Mutational analysis of a nanobody designed against a PilZ domain-containing protein

A binder to this site must cover exposed nonpolar side chains on a set of β-strands while accommodating the polar and charged groups around them, many of which are basic. The target is a PilZ domain-containing protein from Candidatus Omnitrophota, possibly a single domain of it, and the binder is a nanobody. All structures and outcomes described here are computed, and none comes from a binding measurement.

Target sequence: MSQKVERRKYPRIRDENISIKLSGDGFDTITQSLDVSASGIYCKVDRPIPVMSRVQLVLSLPGKPNASHPITMNIDGVVVREHPVKKDGRVQYYDVAIFFNMLMPKERKSLIQYINSRVE

Starting nanobody: QVQLQESGGGLVQPGGSLRLSCAASGSISSDIVMGWYRQVPGKERELVATILGNGGTSFADSARGRFTISRGNAKNTVYLQMNNLKPEDTAVYYCWSIDFSRGILETWGQGTQVTVSS

The two are predicted to dock like this:
């Protein structure tokens, strides 16, 4: 039996509410989260991005339901996985996993607080 | 699935060196990211160094130029070489990994104490 629950200090959540501006070599796109943790994120992209590419992320975390401001943060990331999602043999989009490289303590704290607010 | 065991912590004088080791066991993917965090009591854990599956490394500003991170030939052991240690490096050091092949799975070791004191 995996012990992943006991080993996580910062849980992963399936959350599609984070807006992501993703920038890299020759592209700039906006997307939404799929899975989120304090160390990385899955999201959809409309083009292939090679594994080990460095990317810049601007995350927009929605505030609490009654909060007036989203929280934004700039993150240096690395694409660590890329998986094409196909329908009828045609690529519809790519699921990419991005590791947050050298996340600043303030940004990490904000992510943890957001994730905790979404976990029961 | 991945289990992490740290070793190599201890007491050292300012200016001294320590090498921390982290042995990973279980199912280890080739693209696993590993690294080290540290935590001073009452403060948040901070990232010290990372090593990517392809061997690429990154360091926090506080560690740059003093610490190196490496992975053993079998990629299941990670080392943090800490040189020119300062009292502000005193912390519990945690080995850490993240594996995206099975969703997003973070794994933490139990921690090893590093104390830099005259």
């Amino acid at each position: 039996m995996s012990q992943k629950v006991e080993r996580r200090k910062y849980p992963r959540i399936r959350d599609e509410n984070i807006s992501i501006k993703l920038s890299g070599d020759g592209f700039d796109t906006i997307t939404q989260s799929l899975d989120v943790s304090a160390s990385g994120i899955y999201c959809k992209v409309d083009r292939p991005i090679p594994v080990m590419s460095r990317v810049q992320l601007v995350l927009s975390l929605p505030g609490k339901p009654n909060a007036s401001h989203p929280i934004t943060m700039n993150i240096d990331g690395v694409v660590v996985r890329e998986h094409p999602v196909k329908k009828d043999g045609r690529v519809q989009y790519y699921d990419v996993a991005i590791f947050f490289n050298m996340l600043m303590p303030k940004e990490r704290k904000s992510l943890i607080q957001y994730i905790n607010s979404r976990v029961e | 699935q991945v289990q992490l065991q740290e070793s190599g912590g201890g007491l050292v004088q300012p200016g001294g060196s320590l090498r921390l080791s982290c042995a990973a066991s279980g199912s280890i993917s080739s693209d696993i990211v590993m690294g080290w965090y540290r935590q001073v009591p009452g403060k948040e854990r901070e990232l010290v160094a990372t090593i990517l599956g392809n061997g690429g490394t990154s360091f926090a500003d506080s560690a740059r130029g003093r610490f190196t991170i490496s992975r053993g030939n079998a990629k299941n052991t990670v080392y943090l070489q800490m040189n020119n240690l300062k009292p502000e490096d005193t912390a519990v050091y945690y080995c850490w990994s993240i594996d995206f092949s099975r969703g997003i799975l973070e794994t933490w070791g139990q921690g090893t104490q590093v104390t830099v004191s005259s």

Numbering runs sequentially along each chain and follows no antibody scheme. In the starting model, binder residues Val33, Leu52, Trp96, Ile98 and Phe100 gather around target Phe99. The binder's Asp31 and Glu44 form salt bridges with target Arg81 and Lys109, respectively. All mutations are in the binder, and each mutant is made from and compared with the incumbent, the best design so far.

The I32N/G53N mutant is predicted to be deleterious, and the starting design remains the incumbent. Neither position 32 in CDR1 nor position 53 in CDR2 has a steady target contact before or after mutation. Elsewhere, binder Leu52 and Phe100 lose target Phe99 and Arg81, respectively, while binder Ile104 gains target Gly40. The effect may be indirect, acting through loop shape.

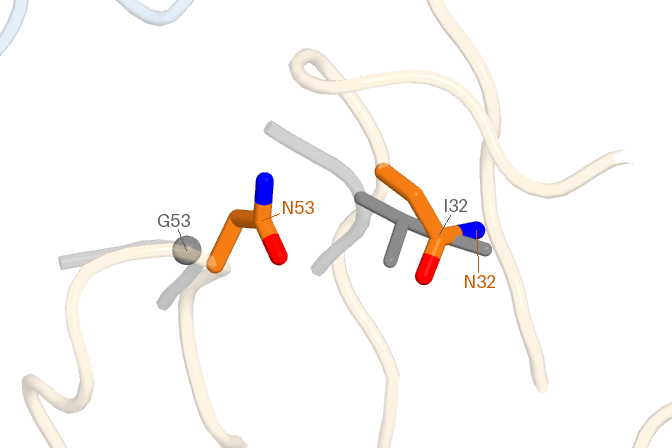
Close-up of G53N and I32N, with old side chains in gray and new ones in orange; target residues, blue in other close-ups, are too distant to be drawn. Throughout, dashed lines are the polar contacts of just the one model drawn; some don't hold up in repeat predictions, and the text doesn't count them.

With T50N/N54V, predicted affinity falls steeply, and the pair is discarded. In the incumbent's CDR2, Thr50 grazes target Phe99, Asn101 and Met102, and Asn54 rests against target Met52. The mutant cannot be placed reliably on the target, so contacts cannot show whether the amide at 50 or the branched side chain at 54 is responsible.

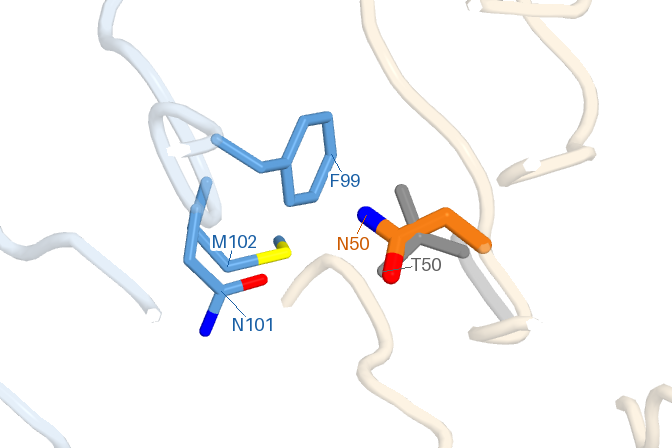
T50N is shown with target Phe99, Asn101 and Met102.

The calculation favors L52F/I98V, which becomes the incumbent. Leu52 in CDR2 contacts target Val78 and Phe99, and phenylalanine keeps both while also reaching Met52 and Val80. In CDR3, valine retains the contacts of Ile98 with target Ser39 and Phe99 despite being smaller. Broader coverage of the nonpolar patch by the ring is a plausible explanation, although the two mutations are not tested separately.

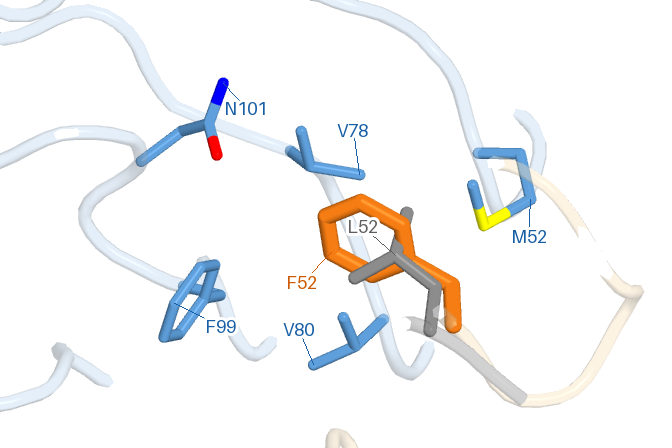
L52F is shown with target Met52, Val78, Val80, Phe99 and Asn101.

T57S/F100I is strongly disfavored by the calculation and is dropped. Thr57 in CDR2 has no persistent target contact. Phe100 in CDR3, however, lies against target Gly40, Val80, Arg81, Ala97, Ile98 and Phe99 and makes a backbone hydrogen bond to target Tyr42. No dependable pose emerges for the mutant, perhaps because a β-branched side chain cannot fill the space occupied by a flat ring.

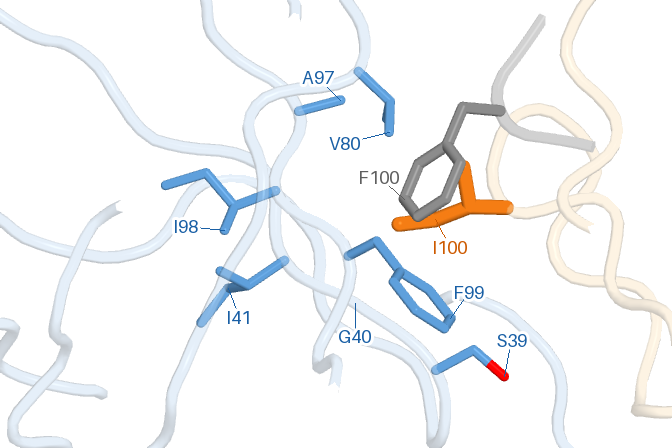
F100I is shown among target residues including Gly40, Val80, Ala97 and Phe99.

Predicted affinity falls with T50I/T107V, leaving the incumbent unchanged. Thr50 contacts target Phe99, and isoleucine adds target Met102. In CDR3, Thr107 has no steady partner, whereas valine brushes target Glu6. These added contacts do not explain the decline.

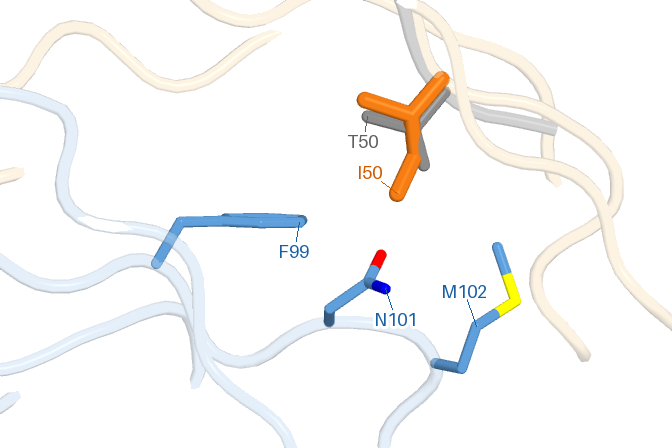
T50I is shown with target Phe99, Asn101 and Met102.

The V98A/I104Y mutant is predicted to be highly deleterious and is not retained. Val98 sits against target Ser39 and Phe99, while Ile104, also in CDR3, lies along target Asp35, Val36, Ser37, Gly40, Ile41 and Tyr42. The mutant's placement is too uncertain to assign contacts. Alanine may leave a gap, tyrosine may fit poorly against the strands, or both.

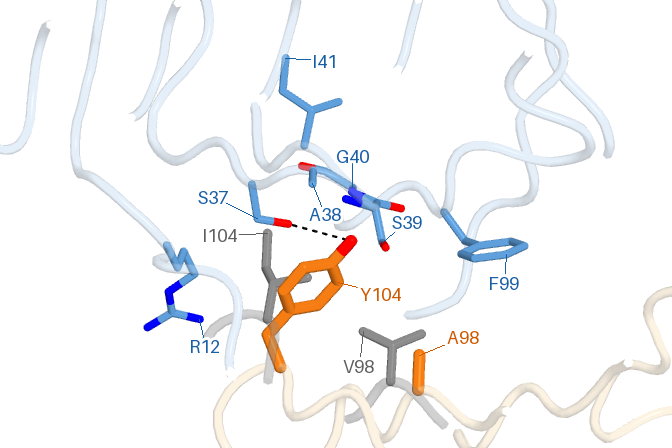
I104Y and V98A are shown with target residues including Arg12, Ser37, Ser39 and Phe99.

With D31S/L105Y, predicted affinity rises, and both mutations are carried forward. Replacing Asp31 in CDR1 removes the salt bridge to target Arg81, leaving serine in marginal contact with that residue and Val80. Binder Phe100 also loses its contact with Arg81. In CDR3, Leu105 has no steady partner, but tyrosine packs against target Arg7. Aromatic rings often pair well with arginine, and exposed salt bridges can be worth little after desolvation, so either mutation could contribute.

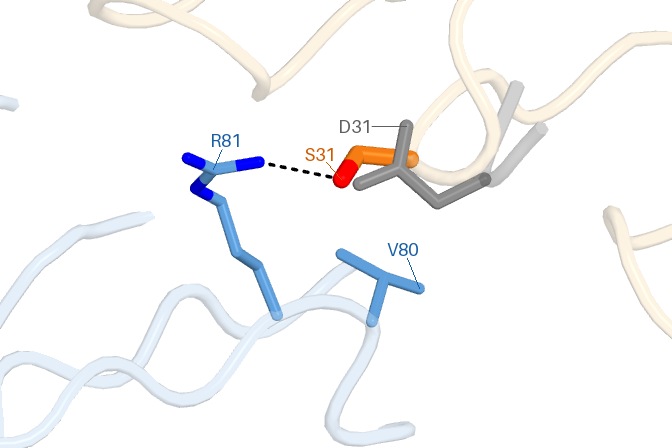
D31S is shown with target Val80 and Arg81.

The calculation disfavors G103Y/I104L, so the incumbent stands. Gly103 in CDR3 only skims target Asp35 and Tyr42, whereas tyrosine leans on target Arg12. Leucine at 104 preserves most of the isoleucine's contacts but loses target Ile41. The cost may come from altered branching at 104 or from the loss of glycine's backbone freedom.

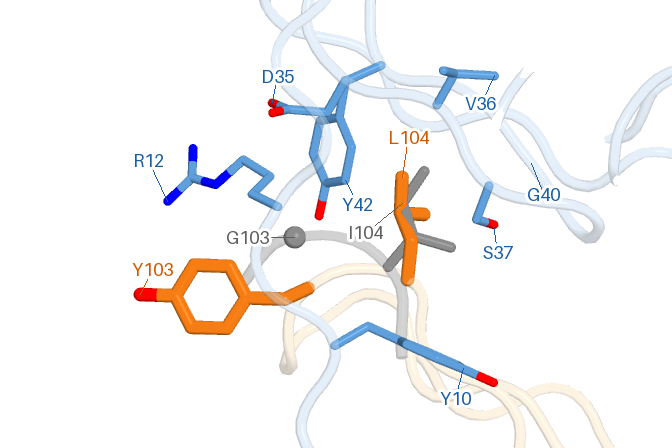
I104L and G103Y are shown with target residues including Arg12, Asp35, Val36 and Tyr42.

For S31I/F52I, predicted affinity falls sharply, and neither mutation is kept. Isoleucine at 31 loses the serine's faint contacts with target Val80 and Arg81. Where Phe52 spans target Met52, Val78, Val80 and Phe99, isoleucine reaches only Val78, and binder Asn54 also parts from target Met52. Together with the leucine comparison, this suggests that the patch suits a broad ring better than an aliphatic side chain.

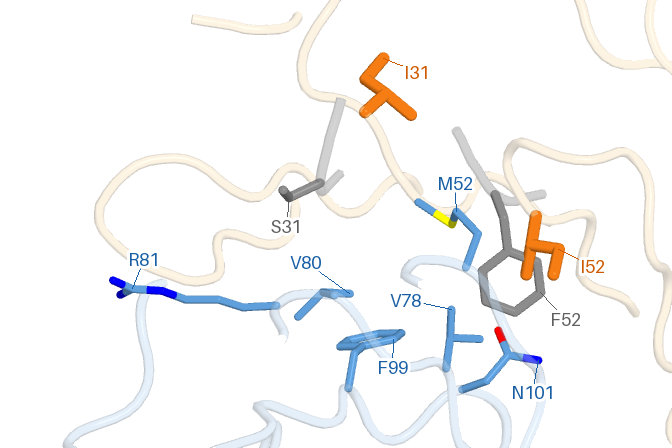
F52I and S31I are shown with target residues including Met52, Val78, Arg81 and Phe99.

G53S/S58D is predicted to be beneficial and becomes the incumbent. Ser58 in CDR2 hydrogen-bonds to target Asn101 and touches Met102. Aspartate gives up the methionine contact, keeps the hydrogen bond and adds a salt bridge to target Arg54. Position 53 still has no steady contact, and binder Phe52 loses target Val80. The new charge pair is the likeliest source of the gain, though an effect of Ser53 on the loop cannot be excluded.

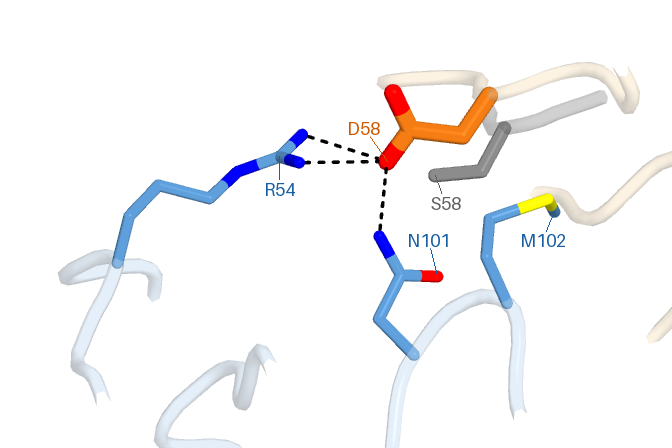
S58D is shown with target Arg54, Asn101 and Met102.

The T50S/T57H mutant is predicted to be roughly neutral, and the incumbent is retained. Thr50 now contacts target Phe99 and Met102; serine keeps Phe99 and exchanges Met102 for a hydrogen bond to target Asn101. Histidine at 57, like threonine, scarcely reaches target Arg54. The lost packing and new polar contact may approximately cancel.

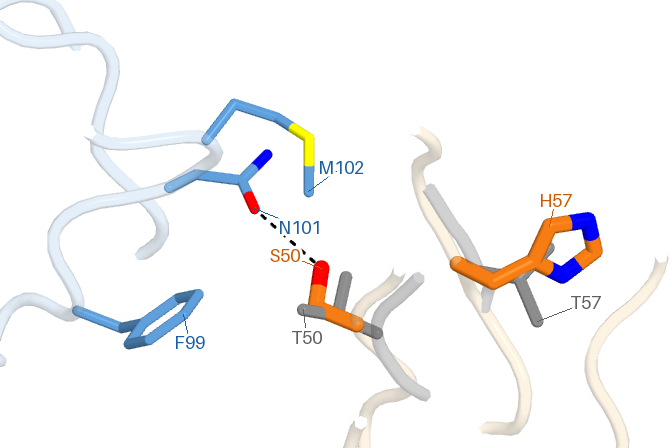
T50S and T57H are shown with target Phe99, Asn101 and Met102.

F100H/R102M brings a large fall in predicted affinity and is set aside. Histidine at 100 keeps target Val80 and Ala97 but loses Gly40, Ile98, Phe99 and the backbone hydrogen bond to Tyr42. Binder Ile104 also withdraws from target Asp35 and Ser37. Position 102 in CDR3 only grazes target Arg12 as either residue, so the smaller, more polar ring at 100 is the more probable cause.

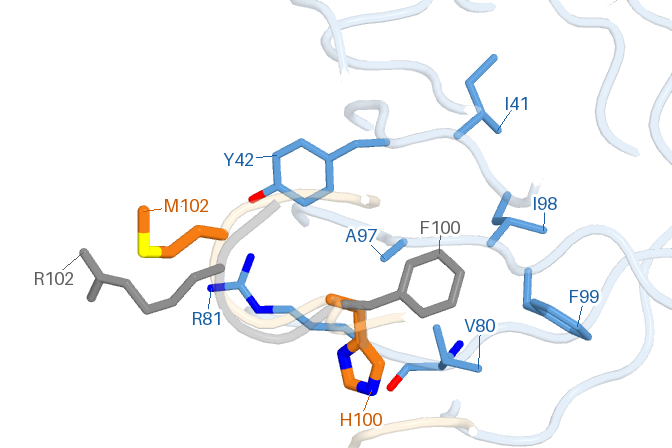
F100H and R102M are shown with target residues including Tyr42, Val80, Ala97 and Phe99.

S31D/F100Y is disfavored by the calculation and is not adopted. Aspartate at 31 restores the salt bridge to target Arg81 that serine lacks. Tyr100 keeps target Val80, Ala97, Phe99 and the backbone bond to Tyr42, and gains a hydrogen bond to the backbone of Ser39, but loses Gly40 and Ile98. Binder Val98 also loses target Phe99. Accommodating the hydroxyl may disturb packing more than the new polar interactions repay.

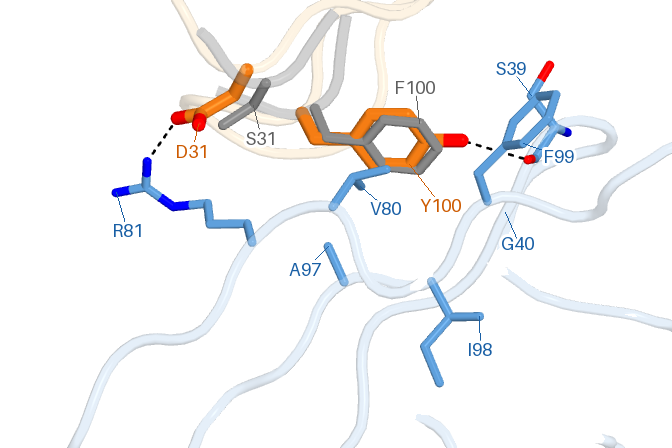
F100Y and S31D are shown with target residues including Ser39, Val80, Arg81 and Phe99.

The calculation strongly disfavors T57E/F100V, and the incumbent holds. Thr57 lightly touches target Arg54, but glutamate forms no lasting contact despite its complementary charge. Of the target contacts made by Phe100, valine retains only Val80, and the backbone hydrogen bond disappears. A short aliphatic side chain probably leaves this part of the interface underfilled.

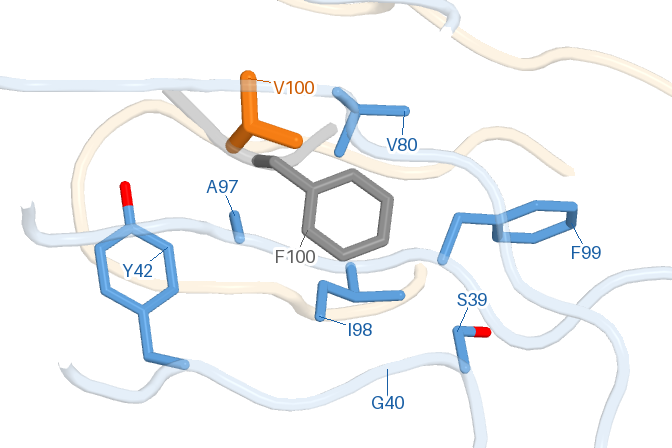
F100V is shown with target residues including Gly40, Tyr42, Val80 and Phe99.

With V98T/I104Y, predicted affinity falls, and the pair is dropped. Threonine, similar to valine in shape, keeps target Ser39 and Phe99. Ile104 in this incumbent contacts target Arg12, Asp35, Ser37, Gly40, Ile41 and Tyr42, whereas tyrosine merely brushes Arg12, suggesting that the ring does not fit there. The penalty is milder than for V98A/I104Y, which may reflect better filling at 98, although the two mutants come from different incumbents.

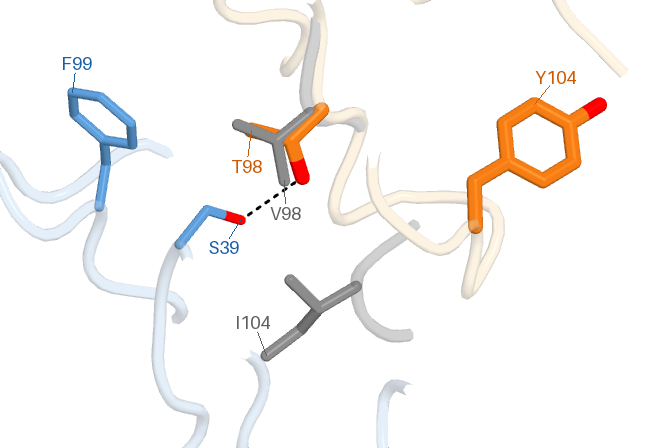
I104Y and V98T are shown with target Ser39 and Phe99, with the old binder superimposed on the new pose.

The F52E/S101D mutant is predicted to be severely deleterious and is not carried forward. The nanobody adopts a different pose. Whereas Phe52 covers target Met52, Val78 and Phe99, glutamate lies against target Arg81 and hydrogen-bonds to His83. In CDR3, Ser101 skims target Tyr42 and Arg81, and aspartate skims only Arg81. The cost of burying a carboxylate on the nonpolar patch may drive the rearrangement.

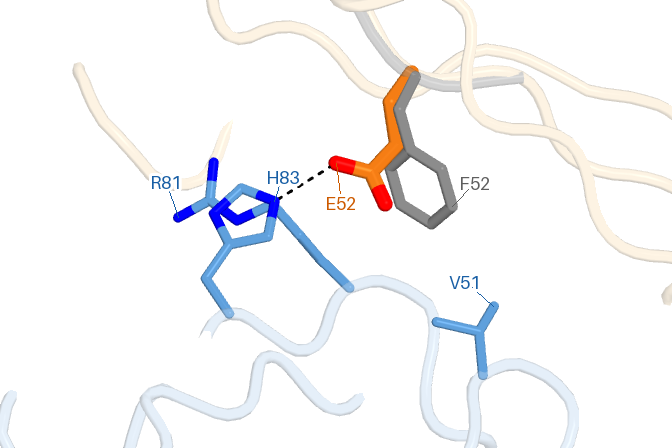
F52E is shown with target Val51, Arg81 and His83, with the old binder superimposed on the new pose.

The best design overall is D31S/L52F/G53S/S58D/I98V/L105Y. The calculation favors it strongly over the starting nanobody, and its interface is modelled with confidence.

Final nanobody: QVQLQESGGGLVQPGGSLRLSCAASGSISSSIVMGWYRQVPGKERELVATIFSNGGTDFADSARGRFTISRGNAKNTVYLQMNNLKPEDTAVYYCWSVDFSRGIYETWGQGTQVTVSS

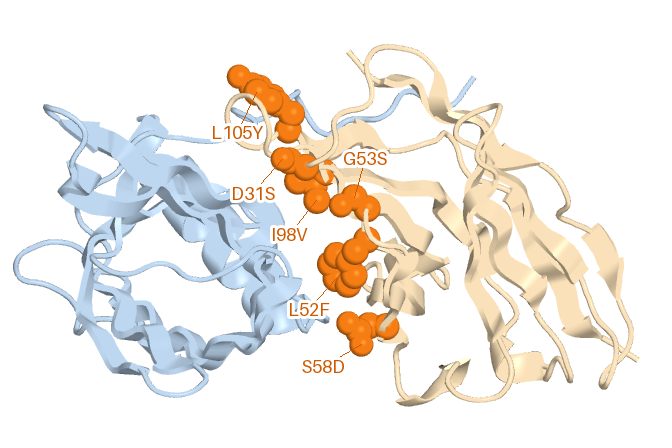
The whole final complex is shown with the target in pale blue, the binder in pale orange and the side chains that differ from the start as orange spheres.

The predictions favor a nonpolar core centered on target Phe99 and the neighboring strands. Binder positions 52, 100 and 104 carry much of it, supported by Val33, Trp96 and Val98. The preferred designs have phenylalanine at 52 to cover target Met52, Val78 and Phe99, phenylalanine at 100 to fit among target Gly40, Val80 and Ala97 to Phe99, and isoleucine at 104 to lie along target residues from Asp35 to Tyr42. A small hydroxyl side chain, threonine or serine, suits binder position 50.

At the rim, the favored design pairs binder Asp58, Glu44 and Glu106 with target Arg54, Lys109 and Arg108, respectively. It has serine at 31 and tyrosine at 105, whose target partner shifts between models and is Pro11 in the final complex. Because mutations are made in pairs, the preferences at individual positions remain inferences. With that limit, the predictions argue against aliphatic or acidic residues at 52, aliphatic side chains or more polar rings at 100, leucine or tyrosine at 104, and polar contacts gained at the expense of core packing.